User: How can a nanobody grip a hydrophobic patch that has charged side chains all around it? This site, on a DUF3630 domain-containing protein from Alteromonadaceae, mixes leucines, a cysteine and a tryptophan with several carboxylates.

Target: MQQLTAEALKQQASRQDELILLAFPLPDTPARANQFANRLGVVLDAVPQPPEWGADRMQVIYSAGELRFLLCIEWLCDAMWLEPAGGAASNTDTLWQHISSK

Starting nanobody: DVQLVESGGGLVQAGGSLGLSCAASGTISPIFREGWYRQAPGKQREMVATSTLRGRPDYADSAKGRFTISRDNAKNTVYLQMNSLKPEDTAVYYCNYLSPDRGGGLNDYWGQGTQVTVSS

Advisor: It has to cover the nonpolar surface while leaving the polar groups with partners or water. All structures and outcomes here are computed, and none is measured. Numbering runs sequentially along each chain, without an antibody scheme. At the start, binder F32 in CDR1 lies against target L21, C77, A79 and W81, while CDR2 and CDR3 add hydrogen bonds nearby. Each design is compared with its parent, the best design so far.

User: What do R33K and G55S do?

Advisor: They are predicted to be harmless, with no gain, so the parent stays. In CDR1, R33 touches target L76 and C77, whereas the shorter lysine reaches only C77. Binder T52 also loses C77. Position 55 in CDR2 has no steady contact as either residue.

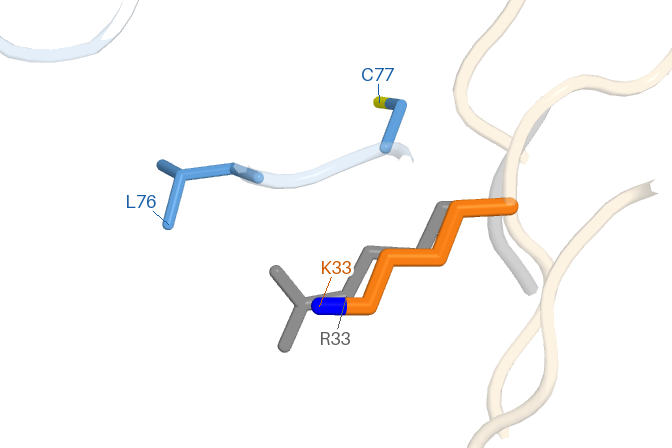
R33K is shown beside target L76 and C77, with the old side chain gray, the new one orange and the target blue. Each close-up shows one of several predicted models, with close polar atoms joined by dashes; the text follows the consensus of the predictions, so the two can differ.

User: And L98F with D101Y, in CDR3?

Advisor: The predicted effect is neutral, and neither is kept. Phenylalanine meets target C77 as leucine does, and position 101 still only grazes target E83. Binder S29 loses its hydrogen bond to target D17. The added rings apparently find little new surface.

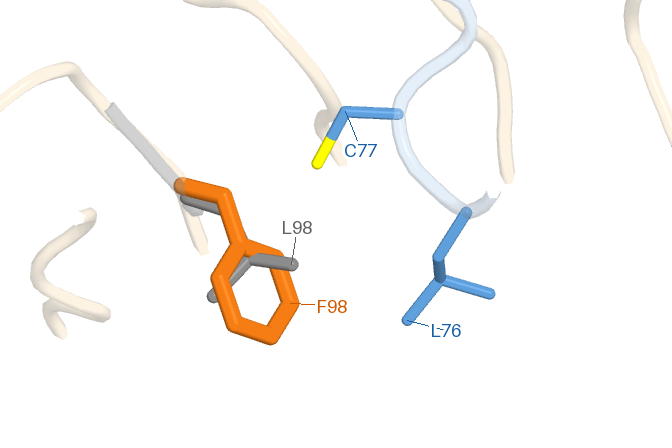
L98F is shown with target L76 and C77.

User: What about S29N and F32L?

Advisor: The calculation is indifferent, leaving the parent in place. Position 29 trades hydrogen bonds to target Q16 and D17 for contact with L19. Leucine at 32 loses target L21 but keeps C77, A79 and W81. Binder R33 loses target L76, while binder R56 and P100 gain target D78 and W81, respectively. These changes may roughly cancel.

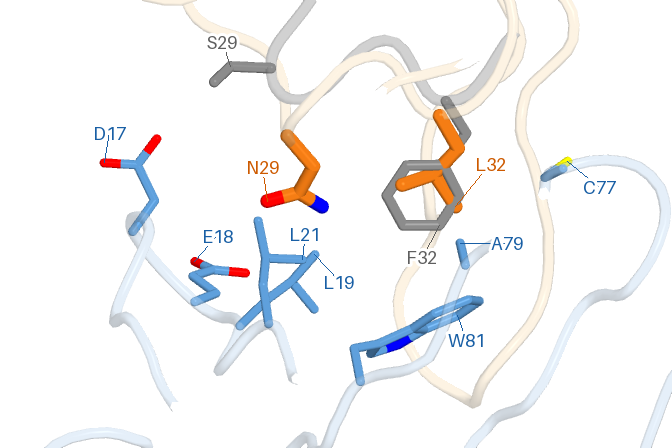
F32L and S29N are shown with target D17, L19, L21, C77, A79 and W81.

User: How do P30F and L53F fare?

Advisor: The predicted effect is positive, and this design becomes the parent. P30 touches target Q16 and L19; F30 rests against Q16 and L21, and its backbone hydrogen-bonds to D17. In CDR2, F53 reaches target A79, where leucine has no steady partner. Binder G103 gains a backbone bond to target Q59, while binder S29 loses its bond to D17. Both rings plausibly extend the hydrophobic coverage, though their contributions cannot be separated.

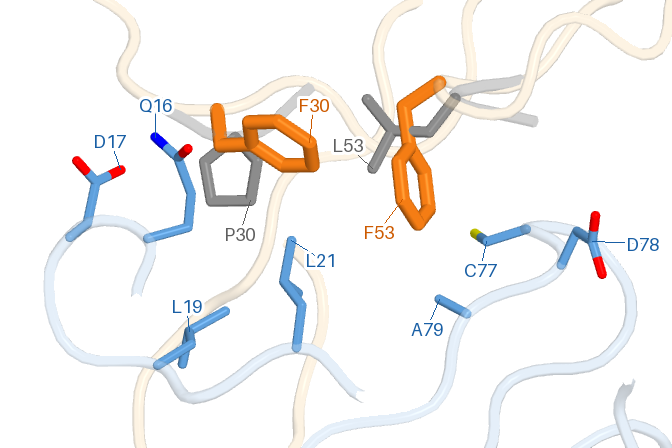
P30F and L53F are shown with target Q16, D17, L19, L21 and A79.

User: What happens with F53V and L106K?

Advisor: They are strongly disfavored by the calculation. In the parent, F53 touches target A79 and L106 lies against target E74. The variant cannot be placed reliably, so its contacts are unknown. Valine may be too short, and lysine evidently offers no rescue despite the nearby acid.

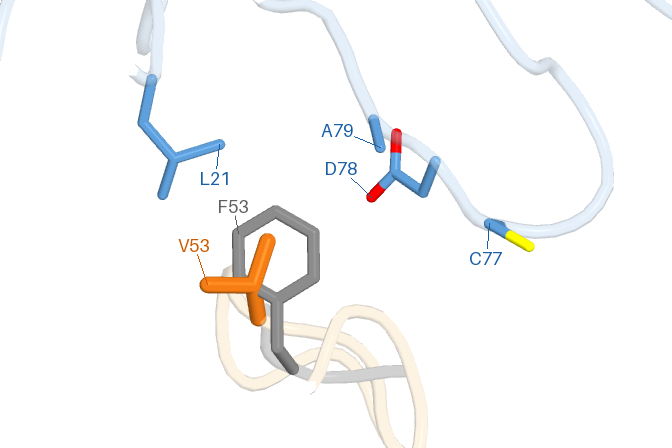
F53V is shown with target L21, C77, D78 and A79.

User: And S29H with T52F?

Advisor: This pair is predicted to be very harmful. Parent S29 only brushes target D17, but T52 in CDR2 sits against target C77 and D78. No dependable binding mode emerges. A phenyl ring could crowd the space that threonine fills, although histidine may contribute too.

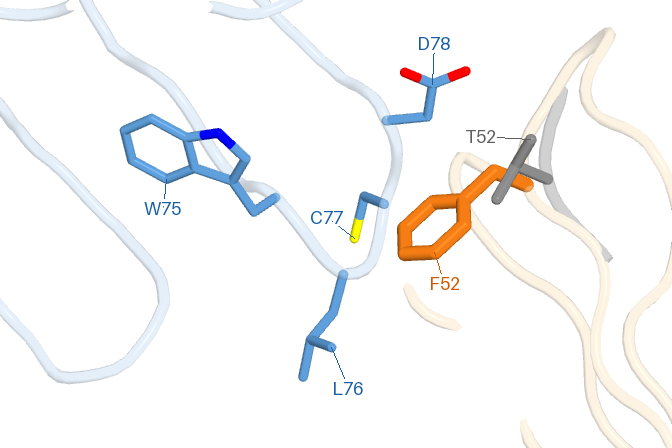
T52F is laid onto the parent's pose beside target W75, L76, C77 and D78.

User: What about F30R and F32Q?

Advisor: The predicted effect is strongly negative. Parent F30 covers target Q16 and L21, and F32 spans target L19, L21, C77, A79 and W81. The variant's placement is uncertain. Polar replacements probably suit this greasy surface poorly, since burying them strips away water without supplying partners.

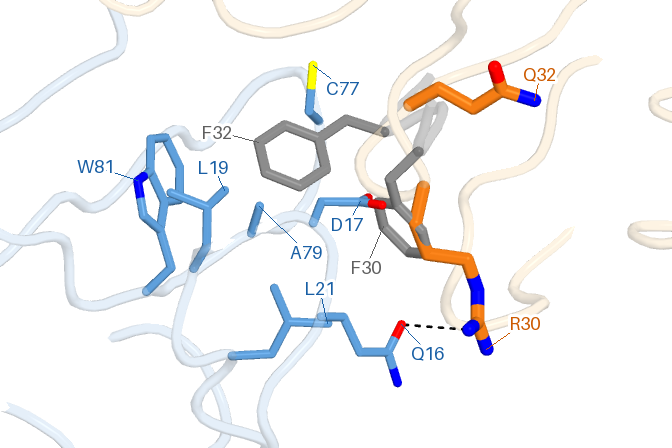
F32Q and F30R are shown with target Q16, L19, L21, C77, A79 and W81.

User: What do D101N and L106I do?

Advisor: They are favored by the calculation, and both enter the parent. Their own contacts hardly change: 101 skims target E83, and 106 rests against target E74. Elsewhere, binder R54 gains a hydrogen bond to the target A23 backbone, binder L98 reaches target L76, and binder G103 loses target Q59. Removing a negative charge near E83 may ease repulsion, or isoleucine may fit better; neither mutation is isolated.

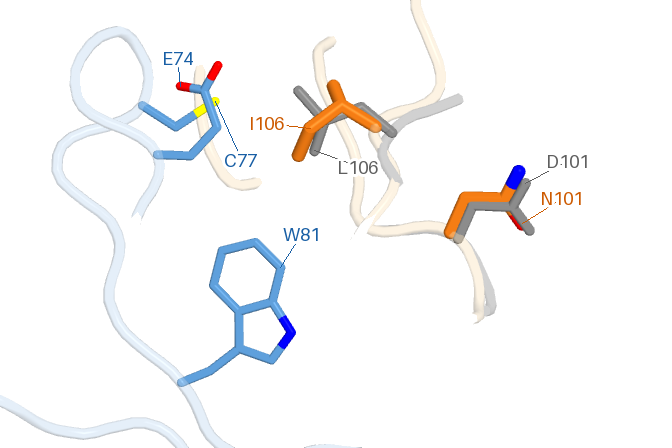
L106I and D101N are shown with target E74, C77 and W81.

User: How about F30N with R33V?

Advisor: The calculation strongly disfavors them. Beside F30's contacts with target Q16 and L21, the parent has R33 lying along target L76 and C77 and hydrogen-bonding to the L76 backbone. The variant has no trustworthy pose. Asparagine offers less nonpolar surface and valine's side chain cannot donate that bond, so either could matter.

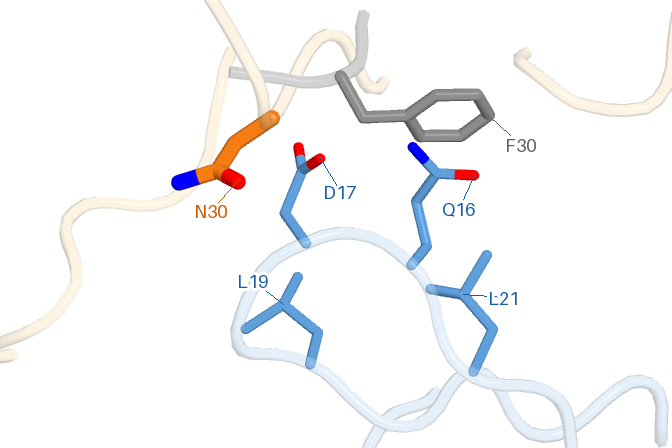
F30N is laid onto the parent's pose beside target Q16, D17, L19 and L21.

User: And F32M with R54M?

Advisor: These mutations are predicted to be very harmful. Parent R54 hydrogen-bonds to the target backbone at L22, A23, F24 and D78 and forms a salt bridge with D78. Methionine cannot reproduce this, and in a shifted pose it meets target W53, R57, M58 and Q59. M32 retains only target L19 and W81, and binder F30, R33 and F53 also lose interactions. Losing the arginine anchor may drive the shift, but the ring at 32 disappears too.

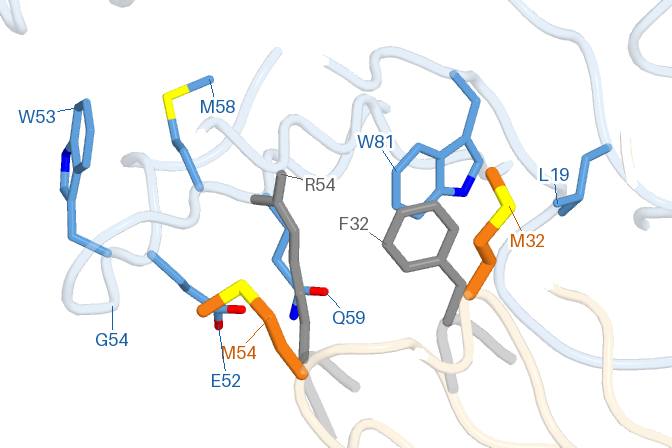
R54M and F32M are shown with target L19, W53, M58, Q59 and W81, with the old binder laid onto the new pose.

User: What about G105R and I106K?

Advisor: The predicted effect is negative. Position 105 goes from grazing target R57 to a salt bridge with target E18, which binder R102 also gains. However, K106 leaves target E74, binder L98 leaves target L76, and binder G103 and G104 lose their backbone bonds to target E83. The new ion pairs apparently do not repay the loop's lost contacts.

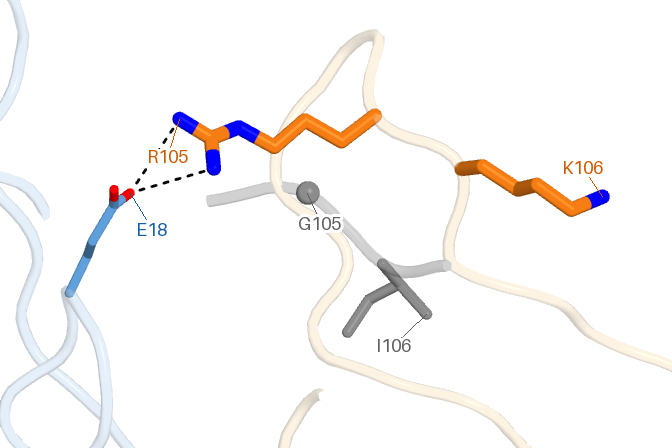
I106K and G105R are shown with target E18, with the old binder laid onto the new pose.

User: How does R33K fare alongside G104D?

Advisor: This design is strongly disfavored by the calculation. K33 keeps the bond to the target L76 backbone and contact with C77, but neither it nor binder L98 nestles against L76. The backbone at 104 switches from target E83 to R57. Since R33K is tolerated in the starting design, suspicion falls on aspartate, which restricts the loop and adds negative charge near E83. The parents differ, so that remains an inference.

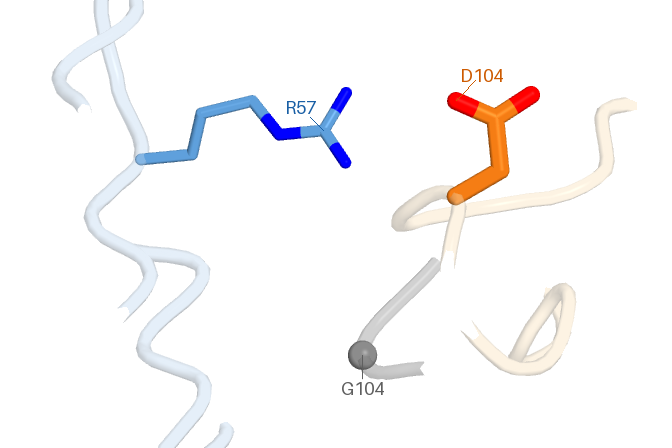
G104D is shown with target R57, with the old binder laid onto the new pose.

User: And F53Y with R54E?

Advisor: The predicted effect is large and negative. Parent F53 touches target A79, while R54 engages target D78 and nearby backbone carbonyls. No reliable arrangement is found for the variant. Glutamate would probably be repelled by those oxygens, and tyrosine's hydroxyl might be awkward to bury.

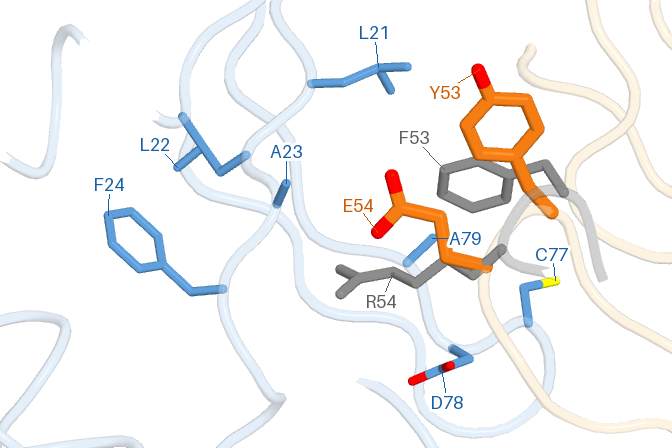
R54E and F53Y are shown with target L22, A23, F24, D78 and A79.

User: What do P57T and S99T do?

Advisor: They are predicted to be helpful, and both are carried forward. Neither 57 in CDR2 nor 99 in CDR3 steadily touches the target, before or after. The hydrogen bond to target D17 passes from the binder's F30 backbone to S29, binder R56 loses a salt bridge with target D78, and binder L98 loses target L76. These contacts do not explain the gain; altered loop shape is one possibility.

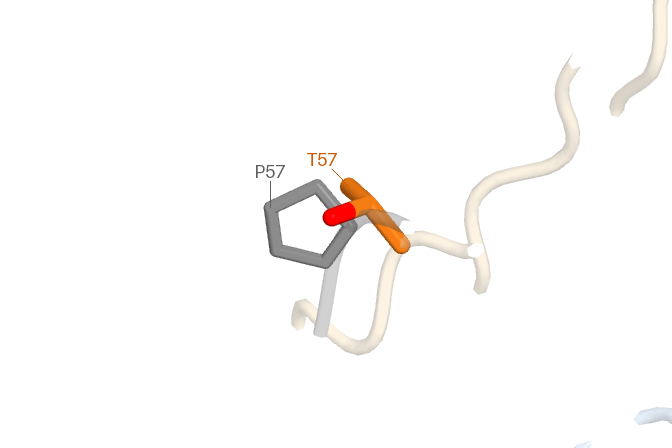
P57T is shown with no target residue near enough to draw.

User: What about F32Q with G103D?

Advisor: Together they are predicted to be very harmful. Parent F32 covers target L19, C77, A79 and W81, and the G103 backbone bonds to target E83. The variant's pose is unresolved. Glutamine again puts a polar group at the hydrophobic center, while aspartate may repel E83, so the cause could be either or both.

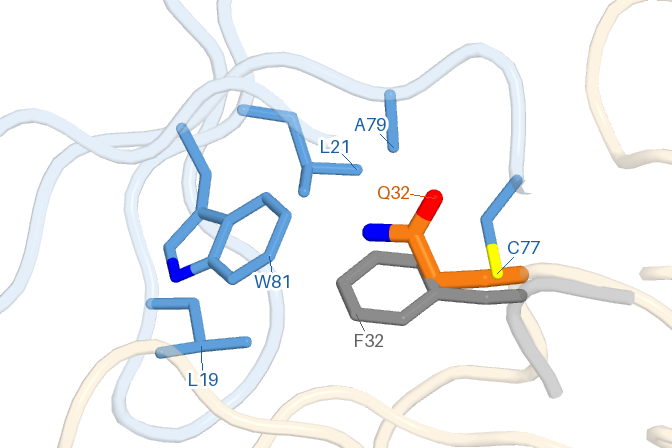
F32Q is shown with target L19, L21, C77, A79 and W81.

User: And R54H with R102N?

Advisor: The calculation disfavors this pair heavily. Histidine touches target D78 and bonds to its backbone, but lacks arginine's salt bridge and its bonds to target A23 and F24. Position 102 stays peripheral, near target E83, and binder F30 loses target L21. Histidine's shorter reach and usual lack of charge offer a likely explanation, though R102N removes a charge as well.

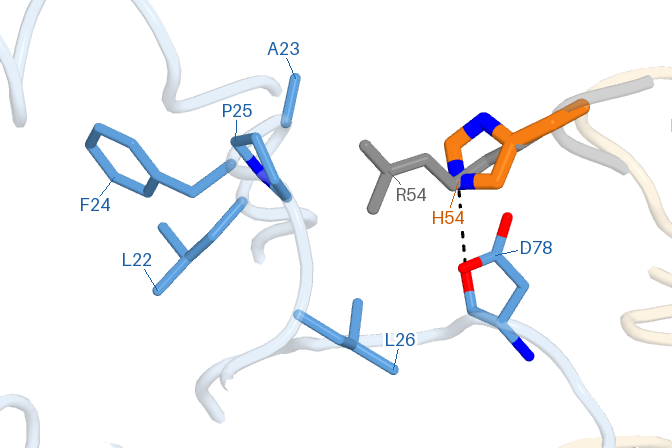
R54H is shown with target L22, A23, F24, P25, L26 and D78.

User: How do S29N and F30N fare?

Advisor: Their predicted effect is negative. N29 touches target D17 without serine's hydrogen bond. N30 bonds to target Q16 and D17 but gives up L21. Although binder F32 gains L21 and binder L98 gains target L76, the new interactions seem not to replace what is lost.

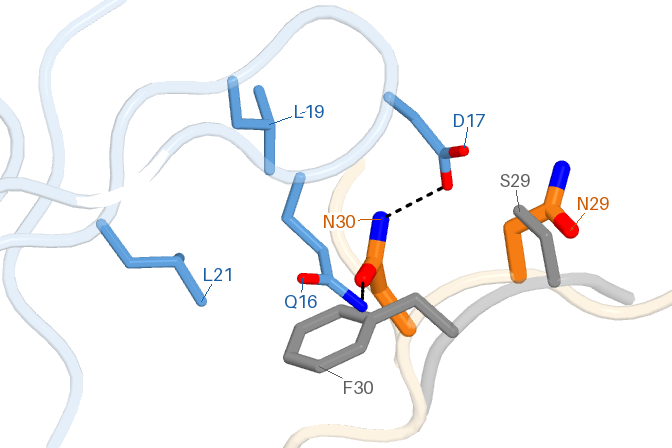
F30N and S29N are shown with target Q16, D17, L19 and L21.

User: Which design is best overall?

Advisor: The one carrying P30F, L53F, P57T, S99T, D101N and L106I. The calculation strongly favors it over the start, and its interface is predicted with confidence.

Its sequence: DVQLVESGGGLVQAGGSLGLSCAASGTISFIFREGWYRQAPGKQREMVATSTFRGRTDYADSAKGRFTISRDNAKNTVYLQMNSLKPEDTAVYYCNYLTPNRGGGINDYWGQGTQVTVSS

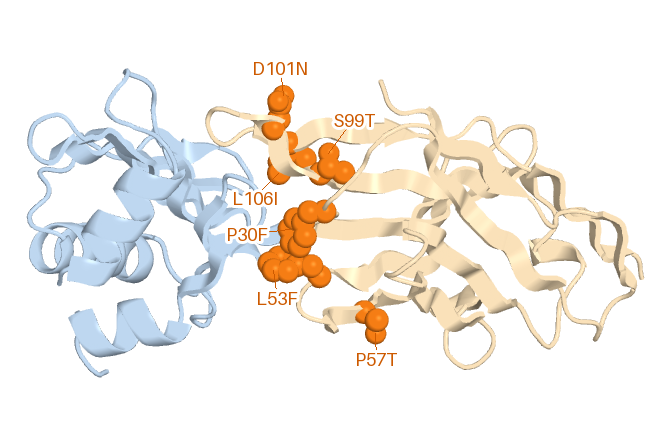
The final complex is shown with the target pale blue, the binder pale orange and the mutated side chains as orange spheres.

User: What does this target want from a binder?

Advisor: The predictions favor a hydrophobic center with well-placed hydrogen bonds around it, although paired mutations make each position's role an inference. Binder 32 calls for a nonpolar side chain over target L19, C77, A79 and W81: phenylalanine, with leucine tolerated in the starting design. Phenylalanines at 30 and 53 extend the cover to target L21 and A79.

At the rim, they favor arginine at binder 54 for target D78 and the A23 and F24 backbone, a long basic residue at 33 beside target L76, and a compact residue such as threonine at 52. In CDR3, they favor glycines at 103 and 104 for backbone bonds to target E83, and an aliphatic residue at 106 together with asparagine at 101. Threonines at 57 and 99 are favored as a pair without steady target contact.

The predictions argue against polar replacements at binder 30 and 32, bulk at 52, losing arginine at 54, acids at 103 or 104, and lysine at 106.